The binder covers a surface of helices and loops on a large polyvalent protein-associated domain-containing protein from Bacillaceae. A proline-rich loop runs through this site, flanked by aromatic side chains, several acidic residues and a lysine. The binder is an antibody Fv, numbered sequentially along each chain.

Target sequence: MKFDILKADEKFRYQLLSRMKQDCYYYLGNGGRNPENLWASNEEKQLKTMKELWKSFPPTDTPEWLTWEDIVSLESRMIGNSSQQTTLDLNS

Starting design: VH: QVQLVESGGGVVQPGRSLRLSCAASGFTFSYYYMHWVRQAPGKGLEWVAVIYPDGDQKSYIESVKGRFTISRDNSKNTLYLQMNSLRVEDTAVYYCALHRYSGGGSPFNWGQGTLVTVSS VL: DVVMTQSPLSLAVTLGQPASISCRSTQSLLSLNGYTSLNWFQQRPGQSPRRLIYKGSNRDSGVPDRFSGSESGTDFTLKISRVEAEDVGLYYCMQDLLVTYTFGQGTKVEIK

This is the structural model for those sequences.
């Protein structure tokens, strides 16, 4: 049966969220936007799962190294760039 | 600078309803948890409810569950508290509160409050 | 639920003298991030609350040095080293470890 990561213990969820954050930064940097470098192997699934994990912590116990603002920023950079192409050379 | 301005308080009879609003500015409203905290006259502070940044999850103190609904409209930077089936013990100043968890000294900001009086 | 118990509930202090307010929780306030989830608030008459101390002992921005927080286990203390006239008001401890925040009963500080 499917493993429910949201019902895993706090330590596991904390470590998974950290790994998924690191995957996002690698994807945006040296990983060349290859979704196979993401834990979820898909940009949308990655960010959806990160949001669910983040919300699984009490408001005062969310990891200090990842805010909701950070997740929204990652989403914009990972999906916004891949789904929107600007014709302005300034962005290339 | 953060500004939180509550409105919608007033005098109502028991069993009636009120809707409180909190207009937020000076920060990106959709990034943060928002809270309602109340203070009965001559009494201490009591946390009432929280809503998550995207509005997807909510939590309440037991005494208001089923009667109060916290909500937000991120497009209008506004927090709401719908208060149904009001009781005399709900009489309080209601504060809108922002808790920005950032790990490095999270700000905690309060509005000026709006008074709700429930009396017959 | 975490219960926060303050003492004393009322405190009259001579201007320029120290004041000390205690708060006790029914359980540990140590968060997963390793912080103590304990805050102190000041509420001057007719005003909204203002945070003084967060994470047990860190002063919030703009809070004078005369305010300090300390802890021992589940016992927490707010100290005012030299009480000034502007320090009159209500003081609350608050835990933010759990989704449902809880406050102590409050301590009224007056100048005698």
């Amino acid at each position: 049966m499917k493993f429910d990561i949201l019902k895993a213990d706090e330590k596991f969820r904390y470590q998974l969220l950290s790994r998924m954050k690191q995957d996002c930064y690698y994807y945006l940097g040296n990983g060349g936007r290859n979704p196979e470098n993401l834990w979820a192997s898909n940009e949308e699934k990655q960010l959806k799962t990160m949001k669910e994990l983040w919300k699984s912590f009490p408001p005062t116990d969310t990891p200090e190294w990842l805010t909701w603002e950070d997740i929204v920023s990652l989403e914009s950079r990972m999906i916004g760039n891949s789904s929107q192409q600007t014709t302005l050379d300034l962005n290339s | 600078q953060v500004q939180l301005v509550e409105s919608g308080g007033g005098v109502v009879q028991p069993g009636r309803s009120l809707r409180l609003s909190c207009a937020a500015s000076g920060f990106t409203f959709s990034y943060y948890y928002m809270h309602w905290v109340r203070q009965a006259p001559g009494k201490g502070l009591e946390w009432v409810a929280v809503i998550y940044p995207d509005g997807d999850q909510k939590s309440y103190i037991e005494s208001v569950k089923g009667r109060f609904t916290i909500s937000r409209d991120n497009s209008k930077n506004t927090l709401y508290l719908q208060m149904n089936s009001l009781r005399v013990e709900d009489t309080a100043v209601y504060y809108c509160a922002l808790h920005r968890y950032s790990g490095g000294g999270s700000p905690f900001n309060w509005g000026q409050g709006t008074l709700v009086t429930v009396s017959s | 639920d975490v219960v926060m118990t303050q003492s004393p509930l009322s405190l009259a202090v001579t201007l320029g003298q120290p004041a000390s307010i205690s708060c006790r929780s029914t359980q540990s306030l140590l968060s997963l991030n390793g912080y103590t989830s304990l805050n102190w608030f000041q509420q001057r008459p007719g005003q909204s609350p203002r945070r003084l101390i967060y994470k047990g002992s860190n002063r919030d921005s703009g809070v004078p040095d005369r305010f300090s927080g300390s802890e021992s286990g589940t016992d927490f203390t707010l100290k005012i080293s030299r009480v000034e006239a502007e320090d009159v008001g209500l003081y609350y401890c608050m835990q933010d470890l759990l989704v449902t925040y809880t406050f102590g009963q409050g301590t009224k500080v007056e100048i005698k």

Binder residues are marked heavy or light, and all others belong to the target. At the start, the heavy chain meets Trp54, Lys55, Trp68, Glu69 and Val72, the light chain meets Glu10, Tyr14, Asp61 and Glu64, and both touch Pro59 and Thr60. Each variant is built on and compared with the current lead, initially the starting design. All structures and binding effects here are computed, and none has been tested experimentally.

## Variant 1: heavy 33

Heavy Tyr33→Gln replaces a ring that rests against target Trp54 and Pro59. Predicted affinity falls, and the substitution is dropped. The variant cannot be placed reliably on the target, so its contacts are unknown. A flexible, polar amide is probably a poor replacement for a flat ring beside tryptophan and proline.

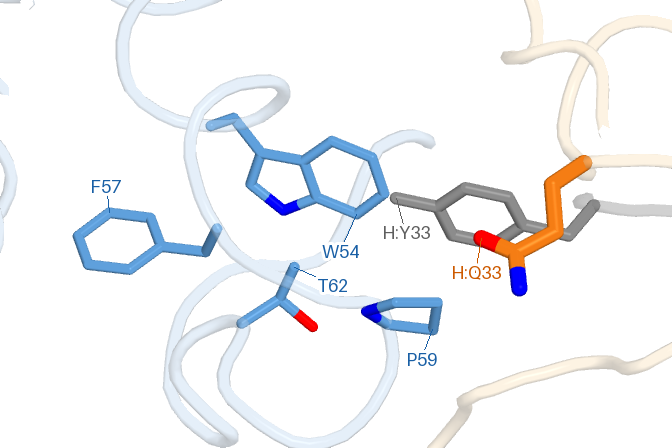
Heavy Tyr33→Gln, with the old side chain in gray, the new one in orange, and target Trp54, Phe57, Pro59 and Thr62 in blue. Each close-up shows one of several predicted models, with close polar atoms joined by dashes; the description keeps to bonds found in a majority of the models.

## Variant 2: heavy 52, light 98

Heavy Tyr52→Arg changes a residue lying against target Lys55, while light Leu98→Val changes one with no lasting target contact. Predicted binding is weaker, and no dependable binding geometry emerges. Arginine may be repelled by the lysine, although the effects of the two substitutions cannot be separated.

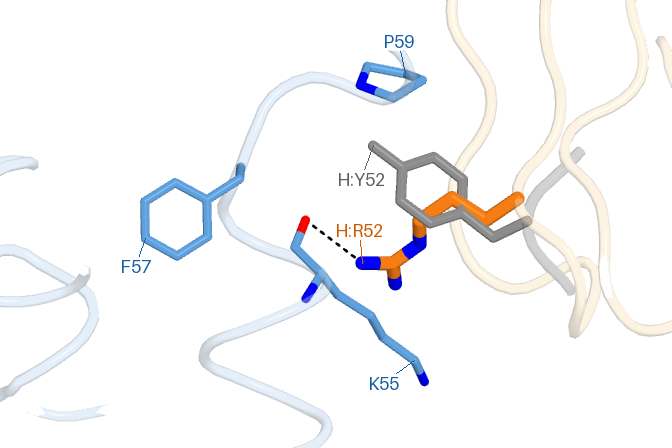
Heavy Tyr52→Arg beside target Lys55, Phe57 and Pro59.

## Variant 3: light 32

Light Leu32→Phe enlarges a residue that touches target Glu10 and hydrogen-bonds through its backbone to Asp61. Predicted affinity is about the same, so the starting design remains the current lead. The phenylalanine keeps both interactions and also reaches Tyr14, but the added contact brings no clear benefit here.

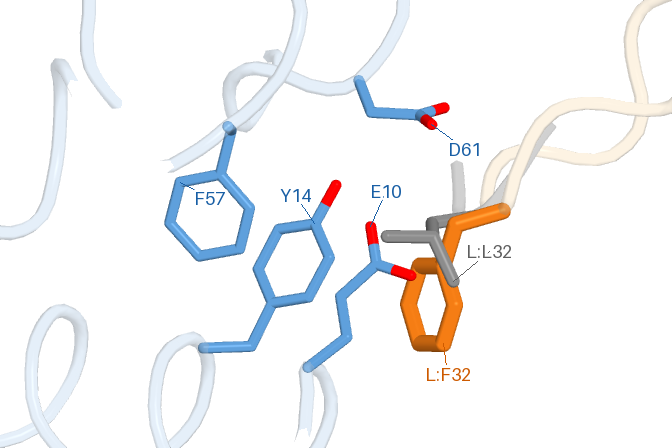
Light Leu32→Phe with target Glu10, Tyr14, Phe57 and Asp61.

## Variant 4: heavy 53, light 101

Heavy Pro53→Tyr replaces a proline nestled against target Trp54 and Trp68, and light Tyr101→Asn alters a residue with no consistent partner on the target. The pair is predicted to impair binding and leaves the arrangement of the complex uncertain. Compact, rigid proline may fit the tryptophans better than tyrosine does, though the light substitution could also contribute.

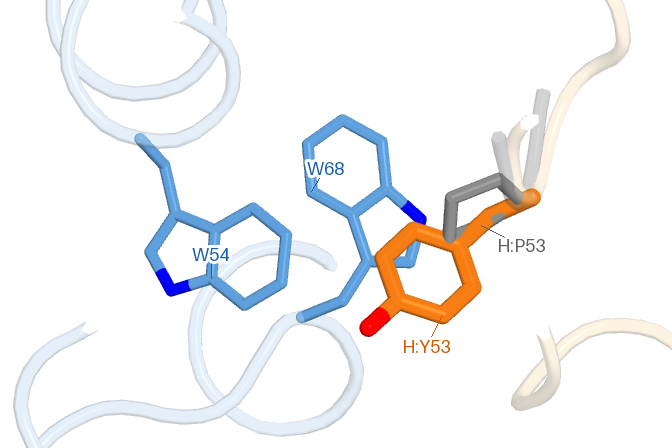
Heavy Pro53→Tyr next to target Trp54 and Trp68.

## Variant 5: heavy 101 and 102

Heavy Tyr101→Ile and heavy Ser102→Ile alter CDR-H3, where the tyrosine contacts target Thr60 and the serine grazes Thr67. Predicted binding is essentially unchanged, and neither is kept. Heavy Ile101 lies against Pro59 and Thr60, while heavy Ile102 finds no steady partner. One nonpolar contact may simply stand in for another.

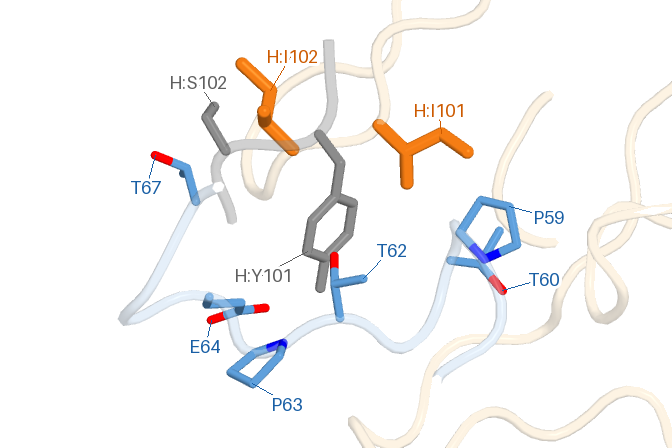
Heavy Tyr101→Ile and Ser102→Ile near target Pro59, Thr60, Glu64 and Thr67.

## Variant 6: heavy 33

Heavy Tyr33→Phe removes only the hydroxyl from the ring that meets target Trp54 and Pro59. Predicted affinity rises sharply, and this variant becomes the current lead.

The ring keeps both partners while its neighbors adjust. Heavy Tyr52 gains a hydrogen bond to the backbone of target Phe57 and a contact with Pro59, and heavy Asp54 settles against Lys55, although light Ser31 loses its hydrogen bond to Asp61. Burying a hydroxyl without a good partner is costly, so its removal may let the heavy chain sit more snugly. Together with the glutamine result, this suggests a preference for a nonpolar ring.

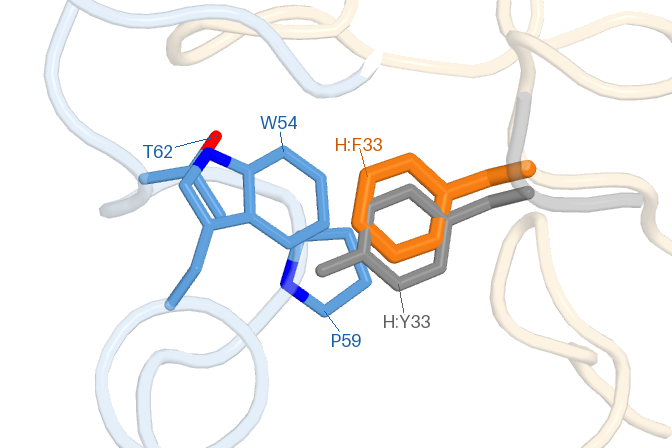
Heavy Tyr33→Phe with target Trp54, Pro59 and Thr62, the earlier binder superimposed on the new pose.

## Variant 7: heavy 52 and 104

Heavy Tyr52→Ile removes the residue that now contacts target Lys55 and Pro59 and hydrogen-bonds to the Phe57 backbone. Heavy Gly104→Tyr adds bulk at a position without steady target contact. Predicted binding is much weaker, and the new contacts cannot be established. Isoleucine offers neither a ring nor a hydroxyl, and replacing glycine could distort CDR-H3, so either change may be responsible.

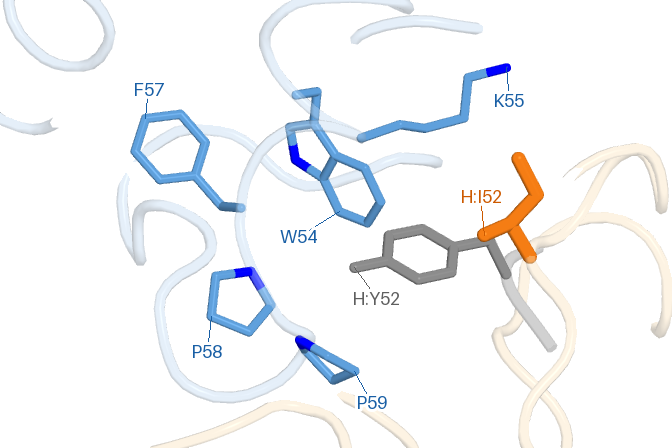
Heavy Tyr52→Ile, overlaid on the earlier design's pose, with target Lys55, Phe57 and Pro59.

## Variant 8: heavy 54, light 33

Heavy Asp54→Ser replaces a residue that forms a salt bridge with target Lys55 and also touches Trp68. Light Asn33→Asp puts a charge on a hydrogen-bond partner of Tyr14. Predicted affinity falls steeply, with no trustworthy placement of the binder. Plausible causes are the loss of charge pairing with the lysine and the arrival of a carboxylate near target Asp61 and Glu64.

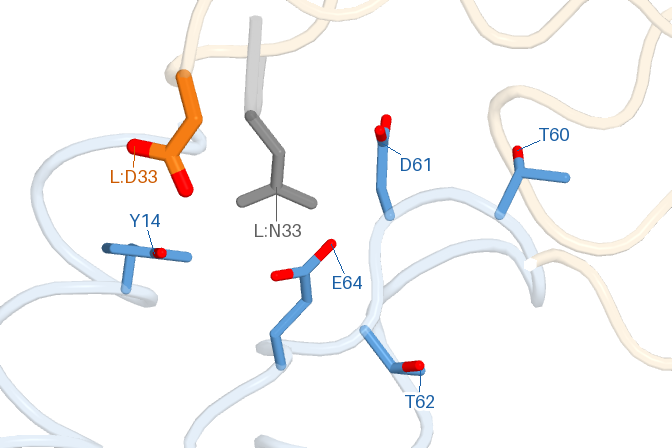
Light Asn33→Asp, overlaid on the earlier design's pose, with target Tyr14, Asp61 and Glu64.

## Variant 9: heavy 101, light 31

Heavy Tyr101→Leu is paired with light Ser31→Gln. In the current lead, the tyrosine leans on target Glu64 and the serine just brushes Asp61. Together they are predicted to weaken binding greatly. The leucine contacts Pro59 instead, and the glutamine only skims Thr60 and Asp61. Hydrogen bonds from light Asn33 to Tyr14 and from light Tyr35 to Glu64 disappear, suggesting that the cost extends beyond the substituted positions.

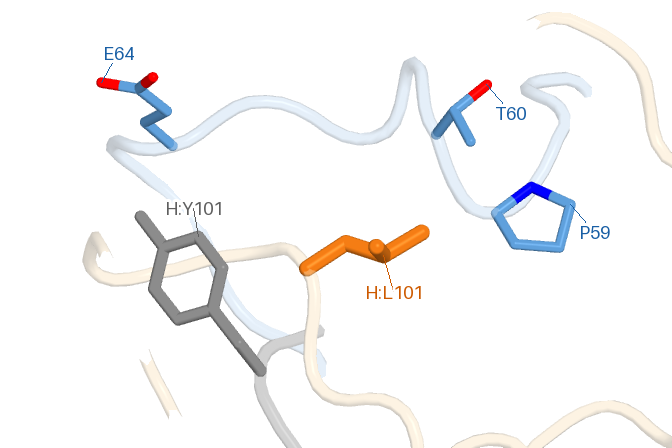
Heavy Tyr101→Leu beside target Pro59, Thr60 and Glu64.

## Variant 10: light 31 and 32

Light Ser31→Asn and light Leu32→Phe change adjacent CDR-L1 residues, the first in marginal contact with target Asp61 and the second resting on Glu10. Predicted binding is stronger, and both substitutions enter the current lead.

The asparagine hydrogen-bonds to Asp61, and the phenylalanine spans Glu10 and Tyr14. Since phenylalanine alone makes little difference in variant 3, the amide's hydrogen bond is an attractive explanation. That comparison lacks heavy Phe33, however, so the gain can be assigned only to the pair.

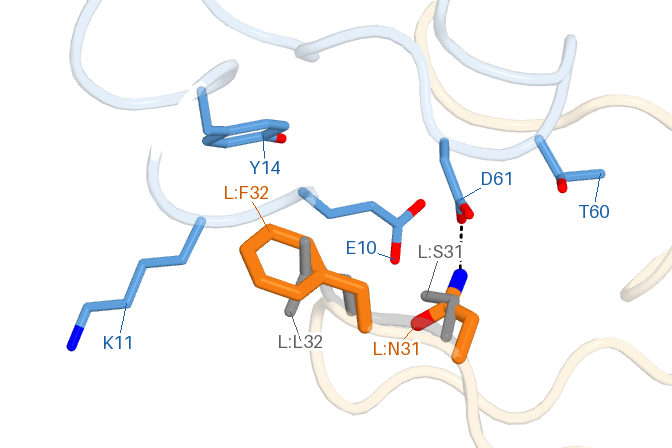
Light Ser31→Asn and Leu32→Phe with target Glu10, Tyr14 and Asp61.

## Variant 11: heavy 57, light 56

Heavy Gln57→Val replaces a residue that touches target Lys55 and hydrogen-bonds to its backbone. Light Gly56→Arg changes one with no regular target contact. The combination is predicted to improve binding and becomes the current lead.

Valine gives up the hydrogen bond but stays against Lys55, and heavy Asp56 now presses on that lysine too. Light Arg56 has no steady partner on the target. Closer packing around the lysine or long-range attraction between arginine and the acidic surface could explain the gain.

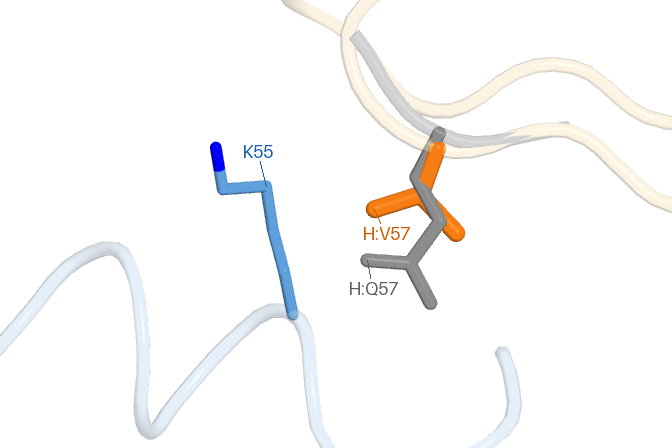
Heavy Gln57→Val next to target Lys55.

## Variant 12: heavy 54, light 32

Heavy Asp54→Asn neutralizes a residue that pairs with target Lys55 and contacts Trp68, while light Phe32→Ile removes the ring lying across Glu10 and Tyr14. Predicted affinity falls markedly, and the modeled complex is too uncertain to interpret. As in variant 8, losing the charge at heavy 54 is a likely cause, but in both cases a second substitution clouds the inference.

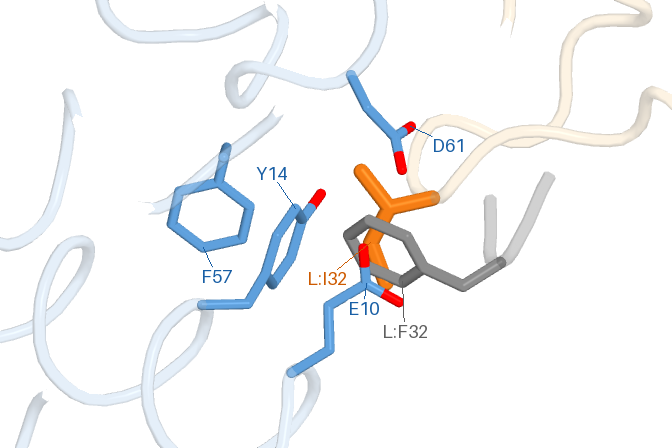
Light Phe32→Ile with target Glu10, Tyr14, Phe57 and Asp61.

## Variant 13: heavy 50 and 56

Heavy Val50→Ala trims a side chain that grazes target Pro59, and heavy Asp56→Glu lengthens one that lies against Lys55 in a salt bridge. Predicted binding is weaker. Alanine loses touch with the target, and glutamate keeps the salt bridge without the close packing, although light Asn31 gains packing against Asp61. Fit may matter here as well as charge.

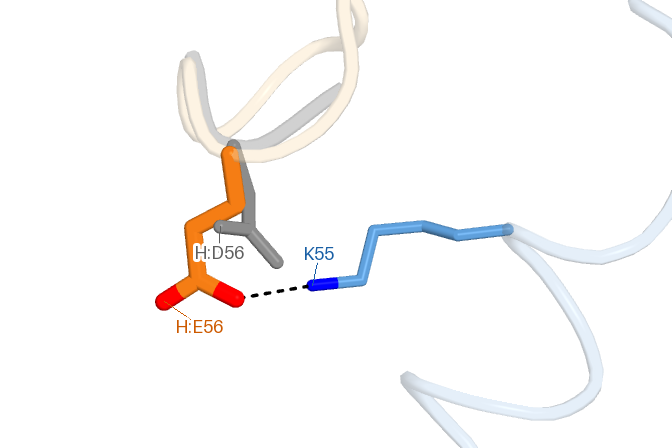
Heavy Asp56→Glu beside target Lys55.

## Variant 14: light 31 and 97

Light Asn31→Gln extends the amide that hydrogen-bonds to target Asp61, and light Leu97→Glu changes a residue without sustained target contact. Predicted affinity falls. Glutamine keeps the bond and adds packing against Asp61, light Tyr101 gains contact with Pro59, and light Glu97 remains unengaged. These contacts do not explain the decline, though added negative charge may be unfavorable near an acidic surface.

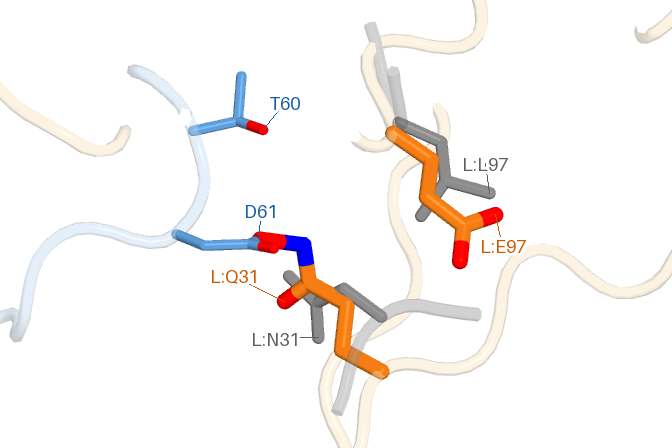
Light Asn31→Gln and Leu97→Glu with target Thr60 and Asp61.

## Variant 15: light 38

Light Leu38→Val shortens a CDR-L1 residue that has no persistent contact with the target. Predicted affinity holds roughly level, and the current lead is retained. Valine makes no such contact either, so this conservative change probably leaves the binding surface much as it is.

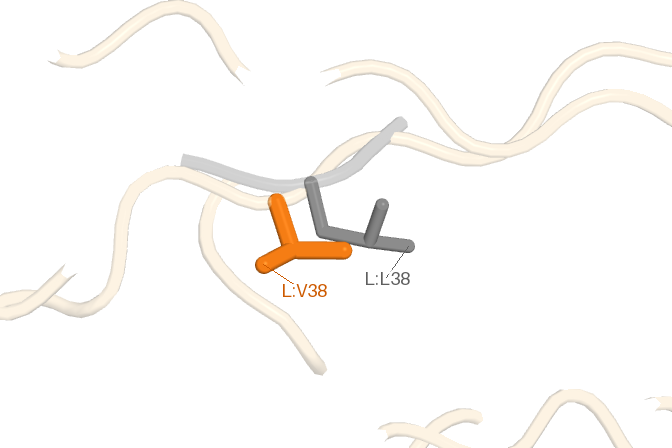
Light Leu38→Val, with no target residue near enough to be drawn.

## Variant 16: heavy 31 and 102

Heavy Tyr31→Val removes a ring from target Glu69 and Val72. Heavy Ser102→Tyr enlarges a residue that now faintly touches Trp54, Pro59, Thr62, Thr67 and Trp68. The substitutions are predicted to impair binding. Valine meets Trp68 and Glu69 but loses Val72, and the new tyrosine makes no stable contact. Reduced coverage of the helix may contribute, as may a ring too large for the serine's niche.

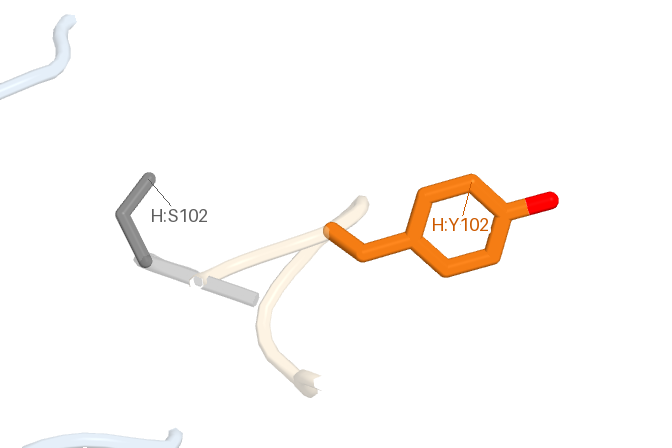
Heavy Ser102→Tyr, with the earlier binder superimposed on the new pose and no target residue near enough to be drawn.

## Variant 17: heavy 27, light 35

Heavy Phe27→Gly deletes a side chain that does not steadily engage the target, and light Tyr35→Lys replaces one that now only brushes Glu64. Predicted binding is weaker. Yet salt bridges appear from light Lys35 to Glu64 and from heavy Arg100 to Glu69, and heavy Ser102 and light Asn31 both close in on Asp61. The contacts do not account for the loss. Phenylalanine at heavy 27 commonly supports CDR-H1, so its removal may outweigh these additions.

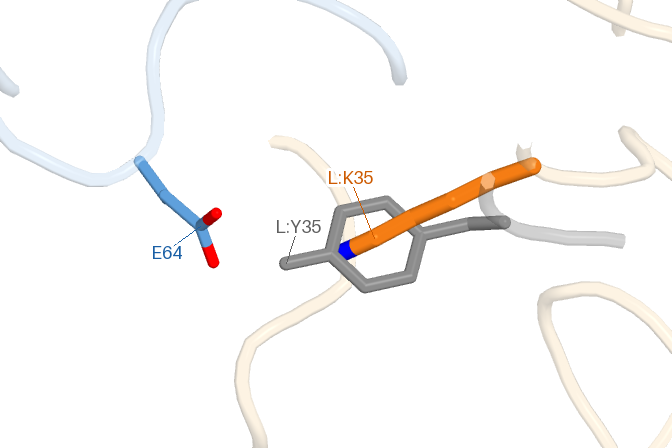
Light Tyr35→Lys next to target Glu64.

## Variant 18: heavy 103, light 101

Heavy Gly103→Arg changes a residue that skims target Thr62, Pro63 and Glu64, and light Tyr101→Ile changes one that grazes Pro59 and Thr60. Predicted affinity shows no clear change, and neither is adopted.

The binder shifts, leaving the arginine just touching Thr67 and the isoleucine without a steady partner. Heavy Tyr101 gains contact with Pro59 and Thr60, light Asn31 moves its hydrogen bond from Asp61 to Thr60, and light Asp96 loses its packing against Thr60. Gains and losses appear to cancel.

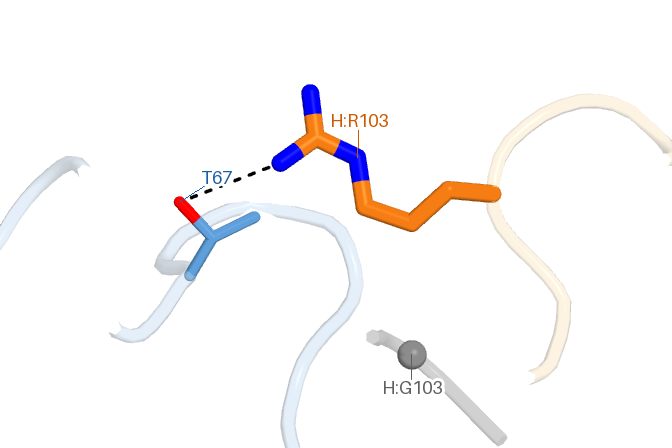
Heavy Gly103→Arg near target Thr67, with the earlier binder superimposed on the new pose.

## What the target favors

The best design overall is variant 11, which carries heavy Tyr33→Phe and Gln57→Val with light Ser31→Asn, Leu32→Phe and Gly56→Arg. Its predicted binding is much stronger than that of the starting design, and its interface is modeled with confidence.

Final design: VH: QVQLVESGGGVVQPGRSLRLSCAASGFTFSYYFMHWVRQAPGKGLEWVAVIYPDGDVKSYIESVKGRFTISRDNSKNTLYLQMNSLRVEDTAVYYCALHRYSGGGSPFNWGQGTLVTVSS VL: DVVMTQSPLSLAVTLGQPASISCRSTQSLLNFNGYTSLNWFQQRPGQSPRRLIYKRSNRDSGVPDRFSGSESGTDFTLKISRVEAEDVGLYYCMQDLLVTYTFGQGTKVEIK

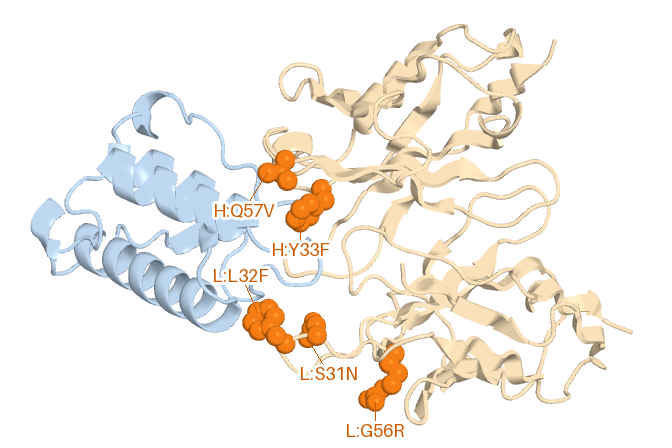
The whole final complex, with the target in pale blue, the binder in pale orange and the side chains that differ from the start as orange spheres.

The predictions favor a nonpolar ring at heavy 33, against target Trp54, Pro59 and Thr62. This is the clearest preference, because single substitutions isolate it. Evidence from paired changes also supports compact proline at heavy 53 against Trp54 and Trp68, tyrosine at heavy 52 to reach the Phe57 backbone, and tyrosine at heavy 31 over Glu69 and Val72. Around target Lys55, the favored arrangement has short acidic side chains at heavy 54 and 56, with valine at heavy 57.

On the light chain, the predictions favor asparagine at 31, bonding to target Asp61, together with phenylalanine at 32 over Glu10 and Tyr14, and a neutral asparagine at 33 beside Tyr14. The target loop is further held by light Val99 at Pro58, heavy His99 at Pro59, light Asp96 at Thr60, and heavy Tyr101 and light Lys55 at Glu64.

The predictions argue against a flexible polar residue at heavy 33. More tentatively, they discourage removing the ring at heavy 52 or the charge at heavy 54, lengthening heavy 56 or light 31, adding acidic residues to the light loops, and stripping away likely loop supports. An extra contact, even a salt bridge, does not by itself ensure stronger predicted binding.